Interviewer: The site on this CobQ/CobB/MinD/ParA nucleotide binding domain-containing protein from Pseudomonadota mixes greasy side chains with charged groups and exposed loop backbone. How does a nanobody cover the first while satisfying the rest?

The target is: MKSILVVHGDKGGVGKSTFAALVADYAVHTFGKAALVEGDSTIFDVAPRFENTKDMNIMAVDLARPDMSEDAIVALFDEIERGVDGDSHIIINTPASAGKTLDAQADLIVPAIEGLGYKLVVCWMVDVGEDSARLSMQSKICELADLKVAVRNTRLKSVDALPWATHKARTAWLQSGGLEVTLPGLTERVVSKLREIQMPLSEIVTADVGLSVIERQAVKRWVDTAWAEGVAPIYQTLGE

The starting nanobody is: EVQLVESGGGLVQAGGSLRLSCVASGITRPLSSLAWYRQPPGNERDWVATIFKDLTMYADSVKGRFTVSRDNAKNTLYLQMNSLEPEDTATYYCWDHRRQIWGQGTLVTVSS

Here is the predicted structure of the unmutated complex.
Amino acid sequence: MKSILVVHGDKGGVGKSTFAALVADYAVHTFGKAALVEGDSTIFDVAPRFENTKDMNIMAVDLARPDMSEDAIVALFDEIERGVDGDSHIIINTPASAGKTLDAQADLIVPAIEGLGYKLVVCWMVDVGEDSARLSMQSKICELADLKVAVRNTRLKSVDALPWATHKARTAWLQSGGLEVTLPGLTERVVSKLREIQMPLSEIVTADVGLSVIERQAVKRWVDTAWAEGVAPIYQTLGE
Amino acid sequence: EVQLVESGGGLVQAGGSLRLSCVASGITRPLSSLAWYRQPPGNERDWVATIFKDLTMYADSVKGRFTVSRDNAKNTLYLQMNSLEPEDTATYYCWDHRRQIWGQGTLVTVSS
């Protein structure tokens, strides 16, 4: 079974690129191949980590075009149909403004995904801000997804301390069959160093890349936990 | 230690062409993701084009007129600018996102 997994949250700075990098890395390791779509034409935040990963098919489209939303979606599907080989899972890293583009064309997107034989997964990042929880209730693409997943980013606060924990959006999410997963925290000192290291996150533990032994072990523990608690449950749910 | 140096700017008449170069020095691996930006006089710096491996992306205002390319053997990024317009007048910068560094810029002036 194959999926298109959209890393979303409609806000900048909520951990989208980090989660996308972890999902893409997991998919290659677990399924042997994957496809990654960079939805930001100006900055490739995830793709450089996989520059030397032969089983990662890398594509780019501009999803930051709400005034040209139909053209953006046509371009996305042209890239998918042209470039995705076999039954690869697809991971889409979205820019901050992609929500308007996706929602404007949701009635086109959802049937097209189904017609190509994919399941649509929307991963909605929730963090310390209330806005991500509130905006999840307005997302048409989440409403129409085959699986919607709230990704609780615990970089700054534990799951119980996030606004999501007590928000009415969470109640609605769970009642409508939404899944919750957890992205574990990693100290900002290490996170800052990881932004400068452009390789798959799972490979850092064995790399001589300017991290101390304890920092590399912290990254390994973080990746292992993120995969077990944040990523694997999503794909396991799809494989029922 | 890593430096980006742009060259090829100058004065050109509208309708003309110009090719900019961005040479990287102090690197041990080929450049992977590079971009051109431009800053018109008195304005903010605007994105122009990005190249990653074989993937290229362009701002709408330059599509069909500008082409980005690279020569990995020379660690050089190129911007071929055709059908130049006075609105293309700007200082052009290359940007290495991975290293978070800018070049010094090269001035392009397009006269009408």

Designer: Nothing here has been made or assayed, so all structures and binding effects are predictions. Numbering is sequential along each chain, not by an antibody scheme.

The binder's CDR2 loop does most of the covering. Its F52, L55 and M57 lie across a target patch that includes F44 in a loop, A47 and P48 in a helix, and I58 to A60 in a strand. The binder's T50 and K53 hydrogen-bond to target backbone.

Interviewer: What does S32->Y do in the binder's CDR1?

Designer: It gives a poorer predicted binder. Serine rests against the target's E51, whereas with tyrosine the nanobody cannot be placed reliably. The ring may be too bulky there. The start remains the current lead.

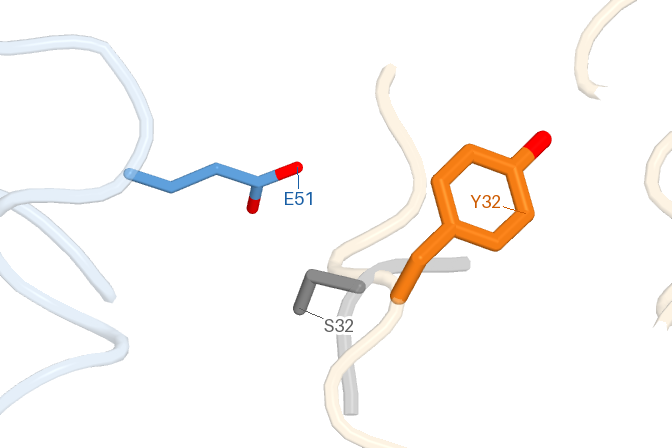
S32->Y is shown near the target's E51, with the old side chain gray, the new one orange and target residues blue. The close-ups each come from a single predicted structure, whose polar contacts are dashed; the text goes by what most predictions agree on, which may be fewer bonds.

Interviewer: And L55->I, in CDR2?

Designer: Predicted binding is stronger, and this candidate becomes the current lead. Both side chains meet the target's F44, I58 and M59, so isoleucine's branch nearer the backbone may simply fit that greasy surface better. Elsewhere, the binder's R98 gains a hydrogen bond to the backbone of target E196, which could also contribute.

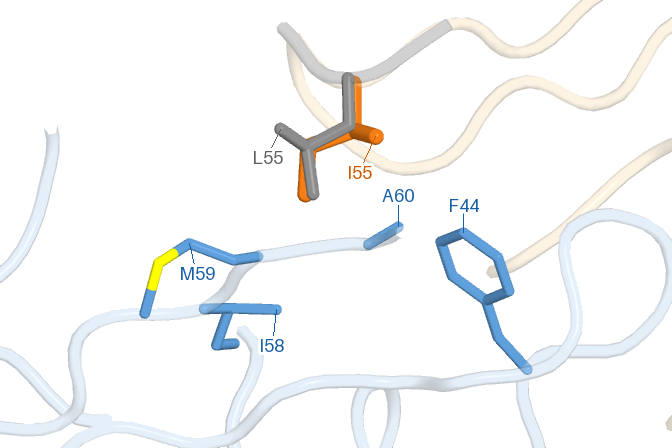
L55->I is shown with the target's F44, I58, M59 and A60.

Interviewer: What about S33->I in CDR1 together with F52->W in CDR2?

Designer: The pair is expected to hurt badly. In the current lead, S33 grazes the target's F44 and P48, while F52 nestles among F44, A47, P48, E51 and I58. With both enlarged, no dependable binding arrangement emerges. Crowding is plausible, but I cannot assign it to either swap.

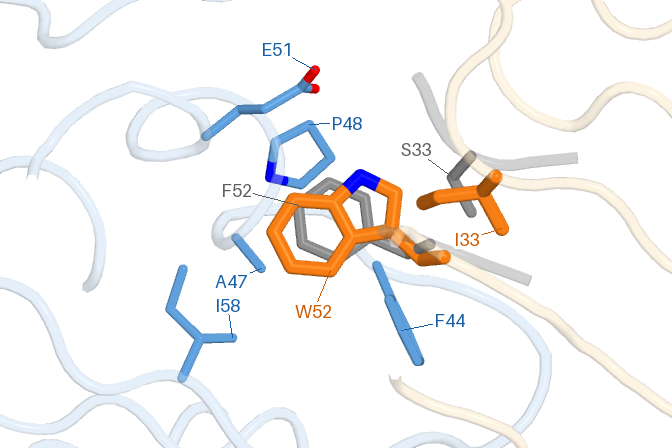
F52->W and S33->I appear with the target's F44, A47, P48, E51 and I58.

Interviewer: How does S32->I fare with H97->Y in CDR3?

Designer: That is a far poorer predicted binder. In the current lead, S32 hydrogen-bonds to the target's E51, and H97 touches its I43 and hydrogen-bonds to its D45. Isoleucine has no hydroxyl and tyrosine needs more room than histidine, but the candidate's placement is too uncertain to show which matters.

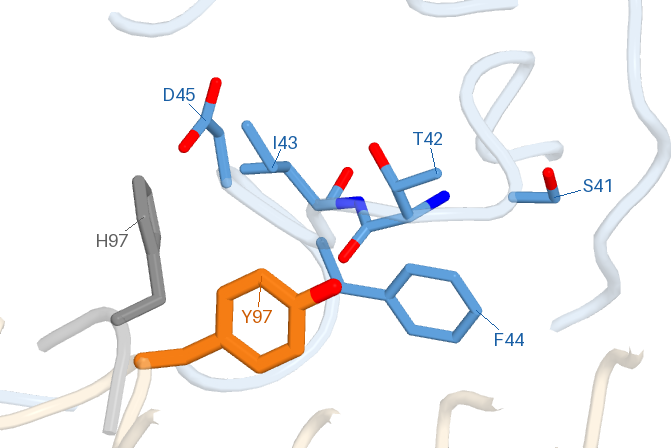
H97->Y is laid onto the earlier design's pose, beside the target's S41, T42, I43, F44 and D45.

Interviewer: What happens with M57->D in CDR2?

Designer: Predicted binding is much weaker. Methionine lies along the target's S41, A60 and V61, and the aspartate version finds no convincing fit. A short, charged side chain probably loses that packing and is costly to pull out of water.

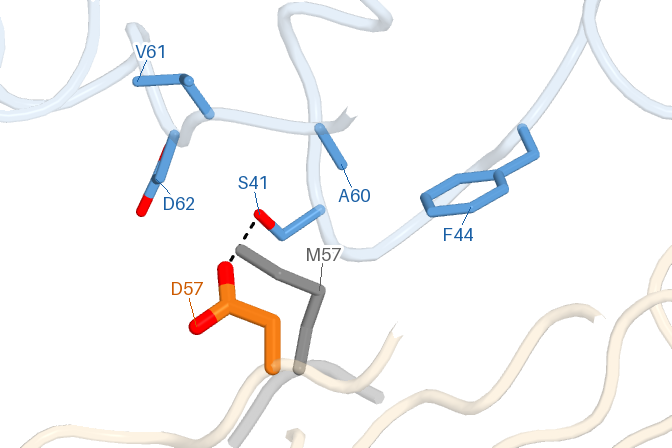
M57->D is drawn with the target's S41, F44, A60, V61 and D62.

Interviewer: And T50->Y, in the same loop?

Designer: This swap is expected to hurt greatly. In the current lead, threonine hydrogen-bonds to the backbone of the target's S41 and T42; with tyrosine, the complex is uncertain. Both have a hydroxyl, but tyrosine holds it much farther out, probably overshooting those partners.

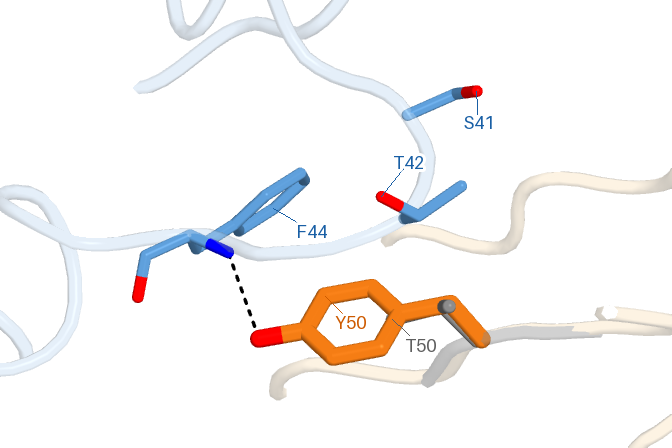
T50->Y is shown beside the target's S41, T42 and F44.

Interviewer: What does I55->N do?

Designer: It makes a much poorer predicted binder, so I55 stays. Isoleucine covers the target's F44, I58 and M59, while the asparagine candidate has no trustworthy placement. Asparagine is similar in size to leucine and isoleucine, which suggests that its polarity is the trouble.

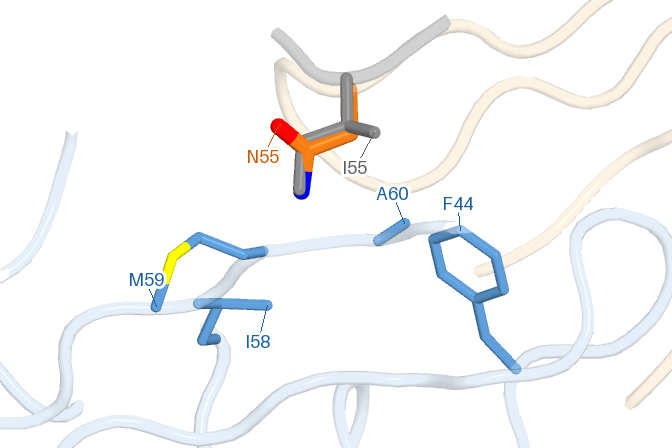
I55->N is laid onto the earlier design's pose, with the target's F44, I58, M59 and A60.

Interviewer: How about F52->L?

Designer: Predicted binding is far weaker. Phenylalanine spans the target's F44, A47, P48, E51 and I58, and with leucine the docking becomes unreliable. Being hydrophobic is apparently not enough; this spot seems to need the broad, flat ring.

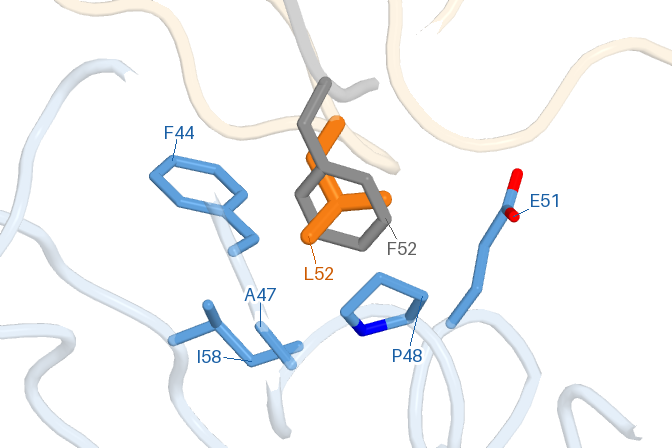
F52->L appears among the target's F44, A47, P48, E51 and I58.

Interviewer: What comes of R29->G in CDR1 with H97->D?

Designer: Together they are expected to help, and both enter the current lead. The contacts do not explain why. R29 only brushes the target's Q198 and V209, and glycine makes no lasting contact. D97 gives up histidine's packing against target I43 and its hydrogen bond to D45, and puts a negative charge near that same acidic residue, which is normally unfavorable. Neither swap can take the credit alone.

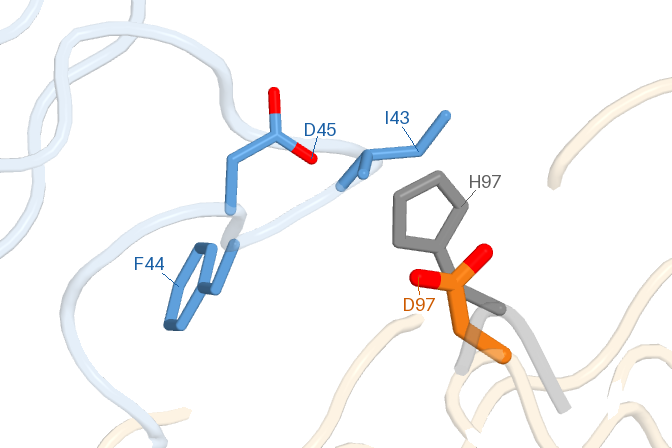
H97->D is shown with the target's I43, F44 and D45.

Interviewer: And S33->Q?

Designer: This candidate is a better predicted binder and takes over as the current lead. Serine hardly reaches the target's F44, whereas glutamine lies against I43 and F44 and hydrogen-bonds to the F44 backbone. That reach seems to outweigh losses elsewhere: binder I55 leaves target M59, binder M57 leaves target V61, and binder R70 loses a salt bridge to target E51.

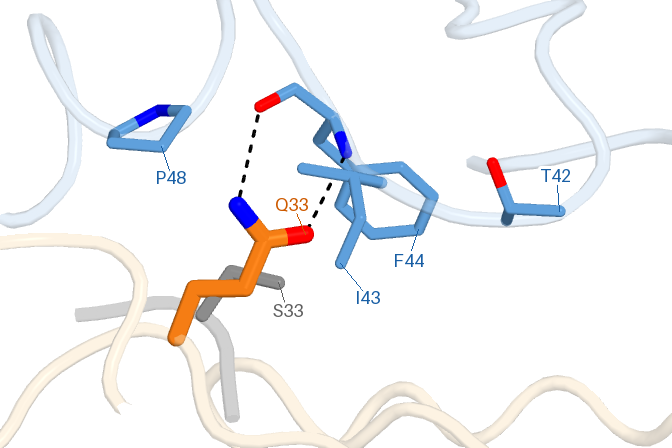
S33->Q is drawn with the target's T42, I43, F44 and P48.

Interviewer: What about L31->H and S32->N, neighbors in CDR1?

Designer: Predicted binding is weaker. Histidine settles against the target's E51, which leucine only skims, but asparagine loses the hydrogen bonds that S32 now makes to the target's E51 and Q198. That loss may be the cost, although the swaps are not separated.

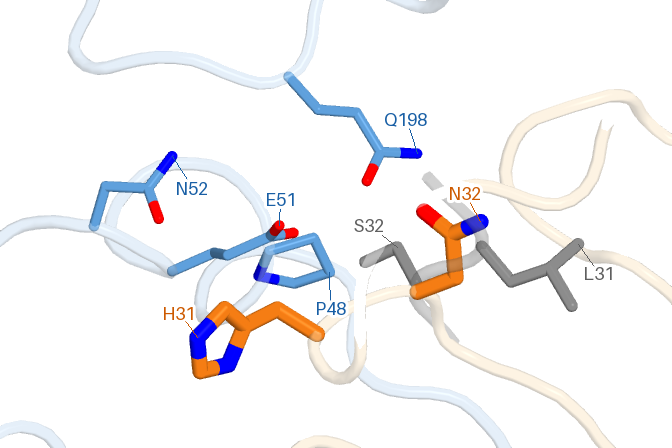
S32->N and L31->H appear with the target's P48, E51, N52 and Q198.

Interviewer: How does Q33->T compare?

Designer: It is expected to hurt, so Q33 stays. Threonine only grazes the target's F44 and P48, without glutamine's packing or backbone hydrogen bond. Binder M57 regains target V61, but that apparently cannot make up for the shorter reach.

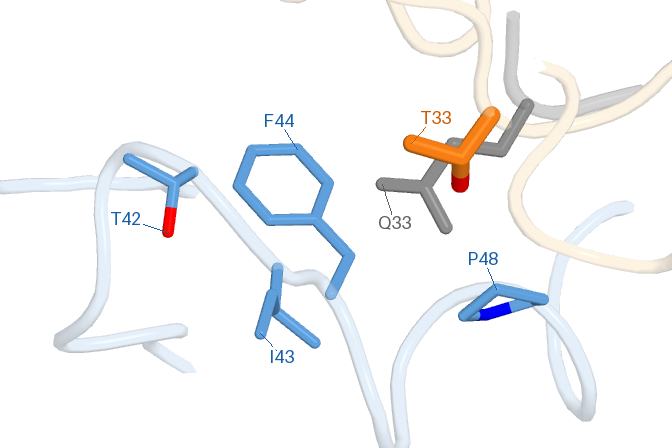
Q33->T is shown beside the target's T42, I43, F44 and P48.

Interviewer: And Q33->A combined with D97->H?

Designer: The result is a far poorer predicted binder. Alanine still touches the target's F44 but loses I43 and the backbone bond. Histidine recovers its contacts with target I43 and D45, where the current lead's aspartate only skims I43 and F44.

Other contacts shift too. The binder's S32 loses its bond to target E51, its T50 switches from the backbone of T42 to that of S41, and its I55 and M57 regain target M59 and V61. Restored contacts evidently do not guarantee a better design, and the blame cannot be divided between the swaps.

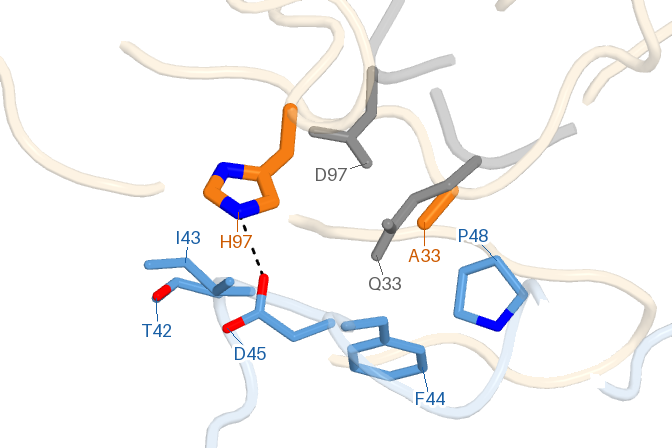
Q33->A and D97->H are drawn with the target's T42, I43, F44, D45 and P48.

Interviewer: What does S32->G do alongside R98->P in CDR3?

Designer: Predicted binding weakens. Glycine hydrogen-bonds to the target's E51 through its own backbone but lacks serine's bond to Q198. Proline, like arginine, rests on target Q198. The binder's K63 is no longer close to the like-charged target R65, yet that does not rescue the candidate. Both swaps also alter backbone flexibility, which may matter.

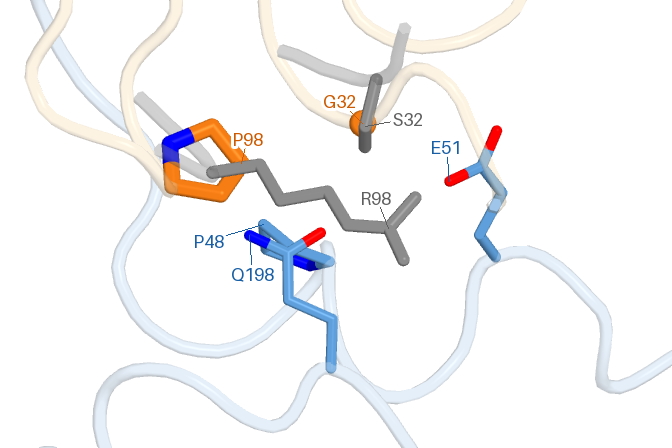
S32->G and R98->P appear with the target's P48, E51 and Q198.

Interviewer: What about F52->W paired with R98->F?

Designer: This is a poorer predicted binder, for reasons the contacts leave unclear. Tryptophan keeps phenylalanine's partners and adds a hydrogen bond to target E51, while F98 reaches target E196 as well as Q198. The binder's M57 and D97 also gain packing against target V61 and I43, respectively. Tryptophan can therefore be accommodated, but neither candidate containing it comes out ahead.

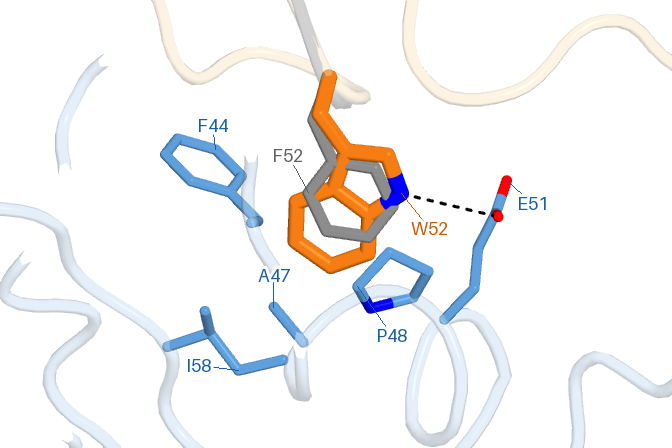
F52->W is shown among the target's F44, A47, P48, E51 and I58.

Interviewer: How do L31->K and S32->T fare?

Designer: They are expected to hurt. Lysine loses leucine's faint touch on the target's E51 and forms no steady contact, despite the opposite charges. Threonine keeps the hydrogen bond to target Q198 but merely leans on E51. Its extra methyl may misalign the hydroxyl, though the lysine could share the blame.

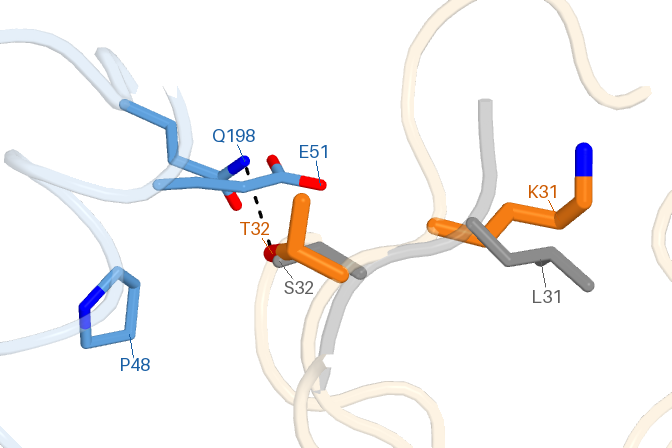
S32->T and L31->K are drawn with the target's P48, E51 and Q198.

Interviewer: And L31->M?

Designer: Predicted binding is essentially unchanged, and the current lead keeps leucine. Either side chain just brushes the target's E51, which suggests that this position contributes little directly.

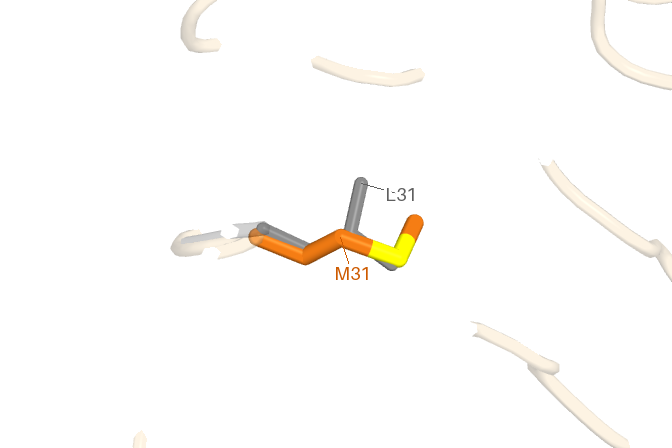
L31->M is shown with no target residue close enough to be drawn.

Interviewer: Which candidate comes out best overall?

Designer: The one carrying L55->I, R29->G, H97->D and S33->Q. It is a far better predicted binder than the start, and its interface is modelled with confidence.

Its sequence is: EVQLVESGGGLVQAGGSLRLSCVASGITGPLSQLAWYRQPPGNERDWVATIFKDITMYADSVKGRFTVSRDNAKNTLYLQMNSLEPEDTATYYCWDDRRQIWGQGTLVTVSS

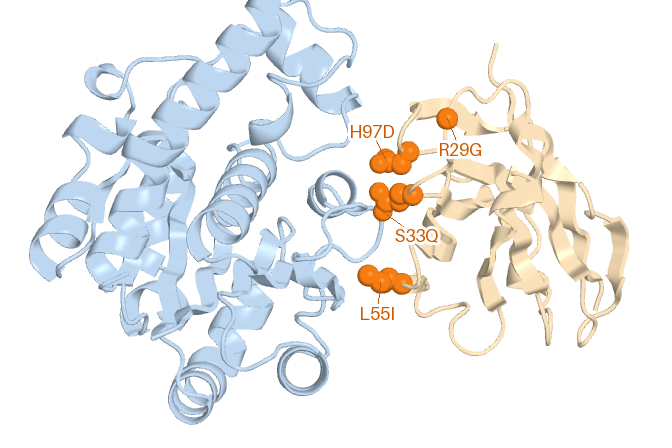
The whole final complex is shown with the target pale blue, the binder pale orange and the side chains that differ from the start as orange spheres.

Interviewer: So what does this target want from a binder?

Designer: The predictions favor a hydrophobic center with well-placed polar groups around it. On the binder, that means phenylalanine at 52 and isoleucine at 55 over the target's F44 and I58, with methionine preferred to aspartate at 57. Glutamine at 33 reaches the backbone of target F44, threonine at 50 bonds to that of T42, and a small serine at 32 links the target's E51 and Q198. G29 and D97 are favored as a pair, without a clear structural reason.

The binder's W47 covers target S41 and T42, its K53 bonds to the E51 backbone, and its D60 forms a salt bridge with R65, though no candidate varies these. Its R98 rests on target Q198 and is changed only alongside other swaps.

The predictions argue against tyrosine at binder positions 32 or 50, leucine at 52, a polar residue at 55, an acid at 57 and a short side chain at 33. They also caution against choosing a swap simply because it adds contacts.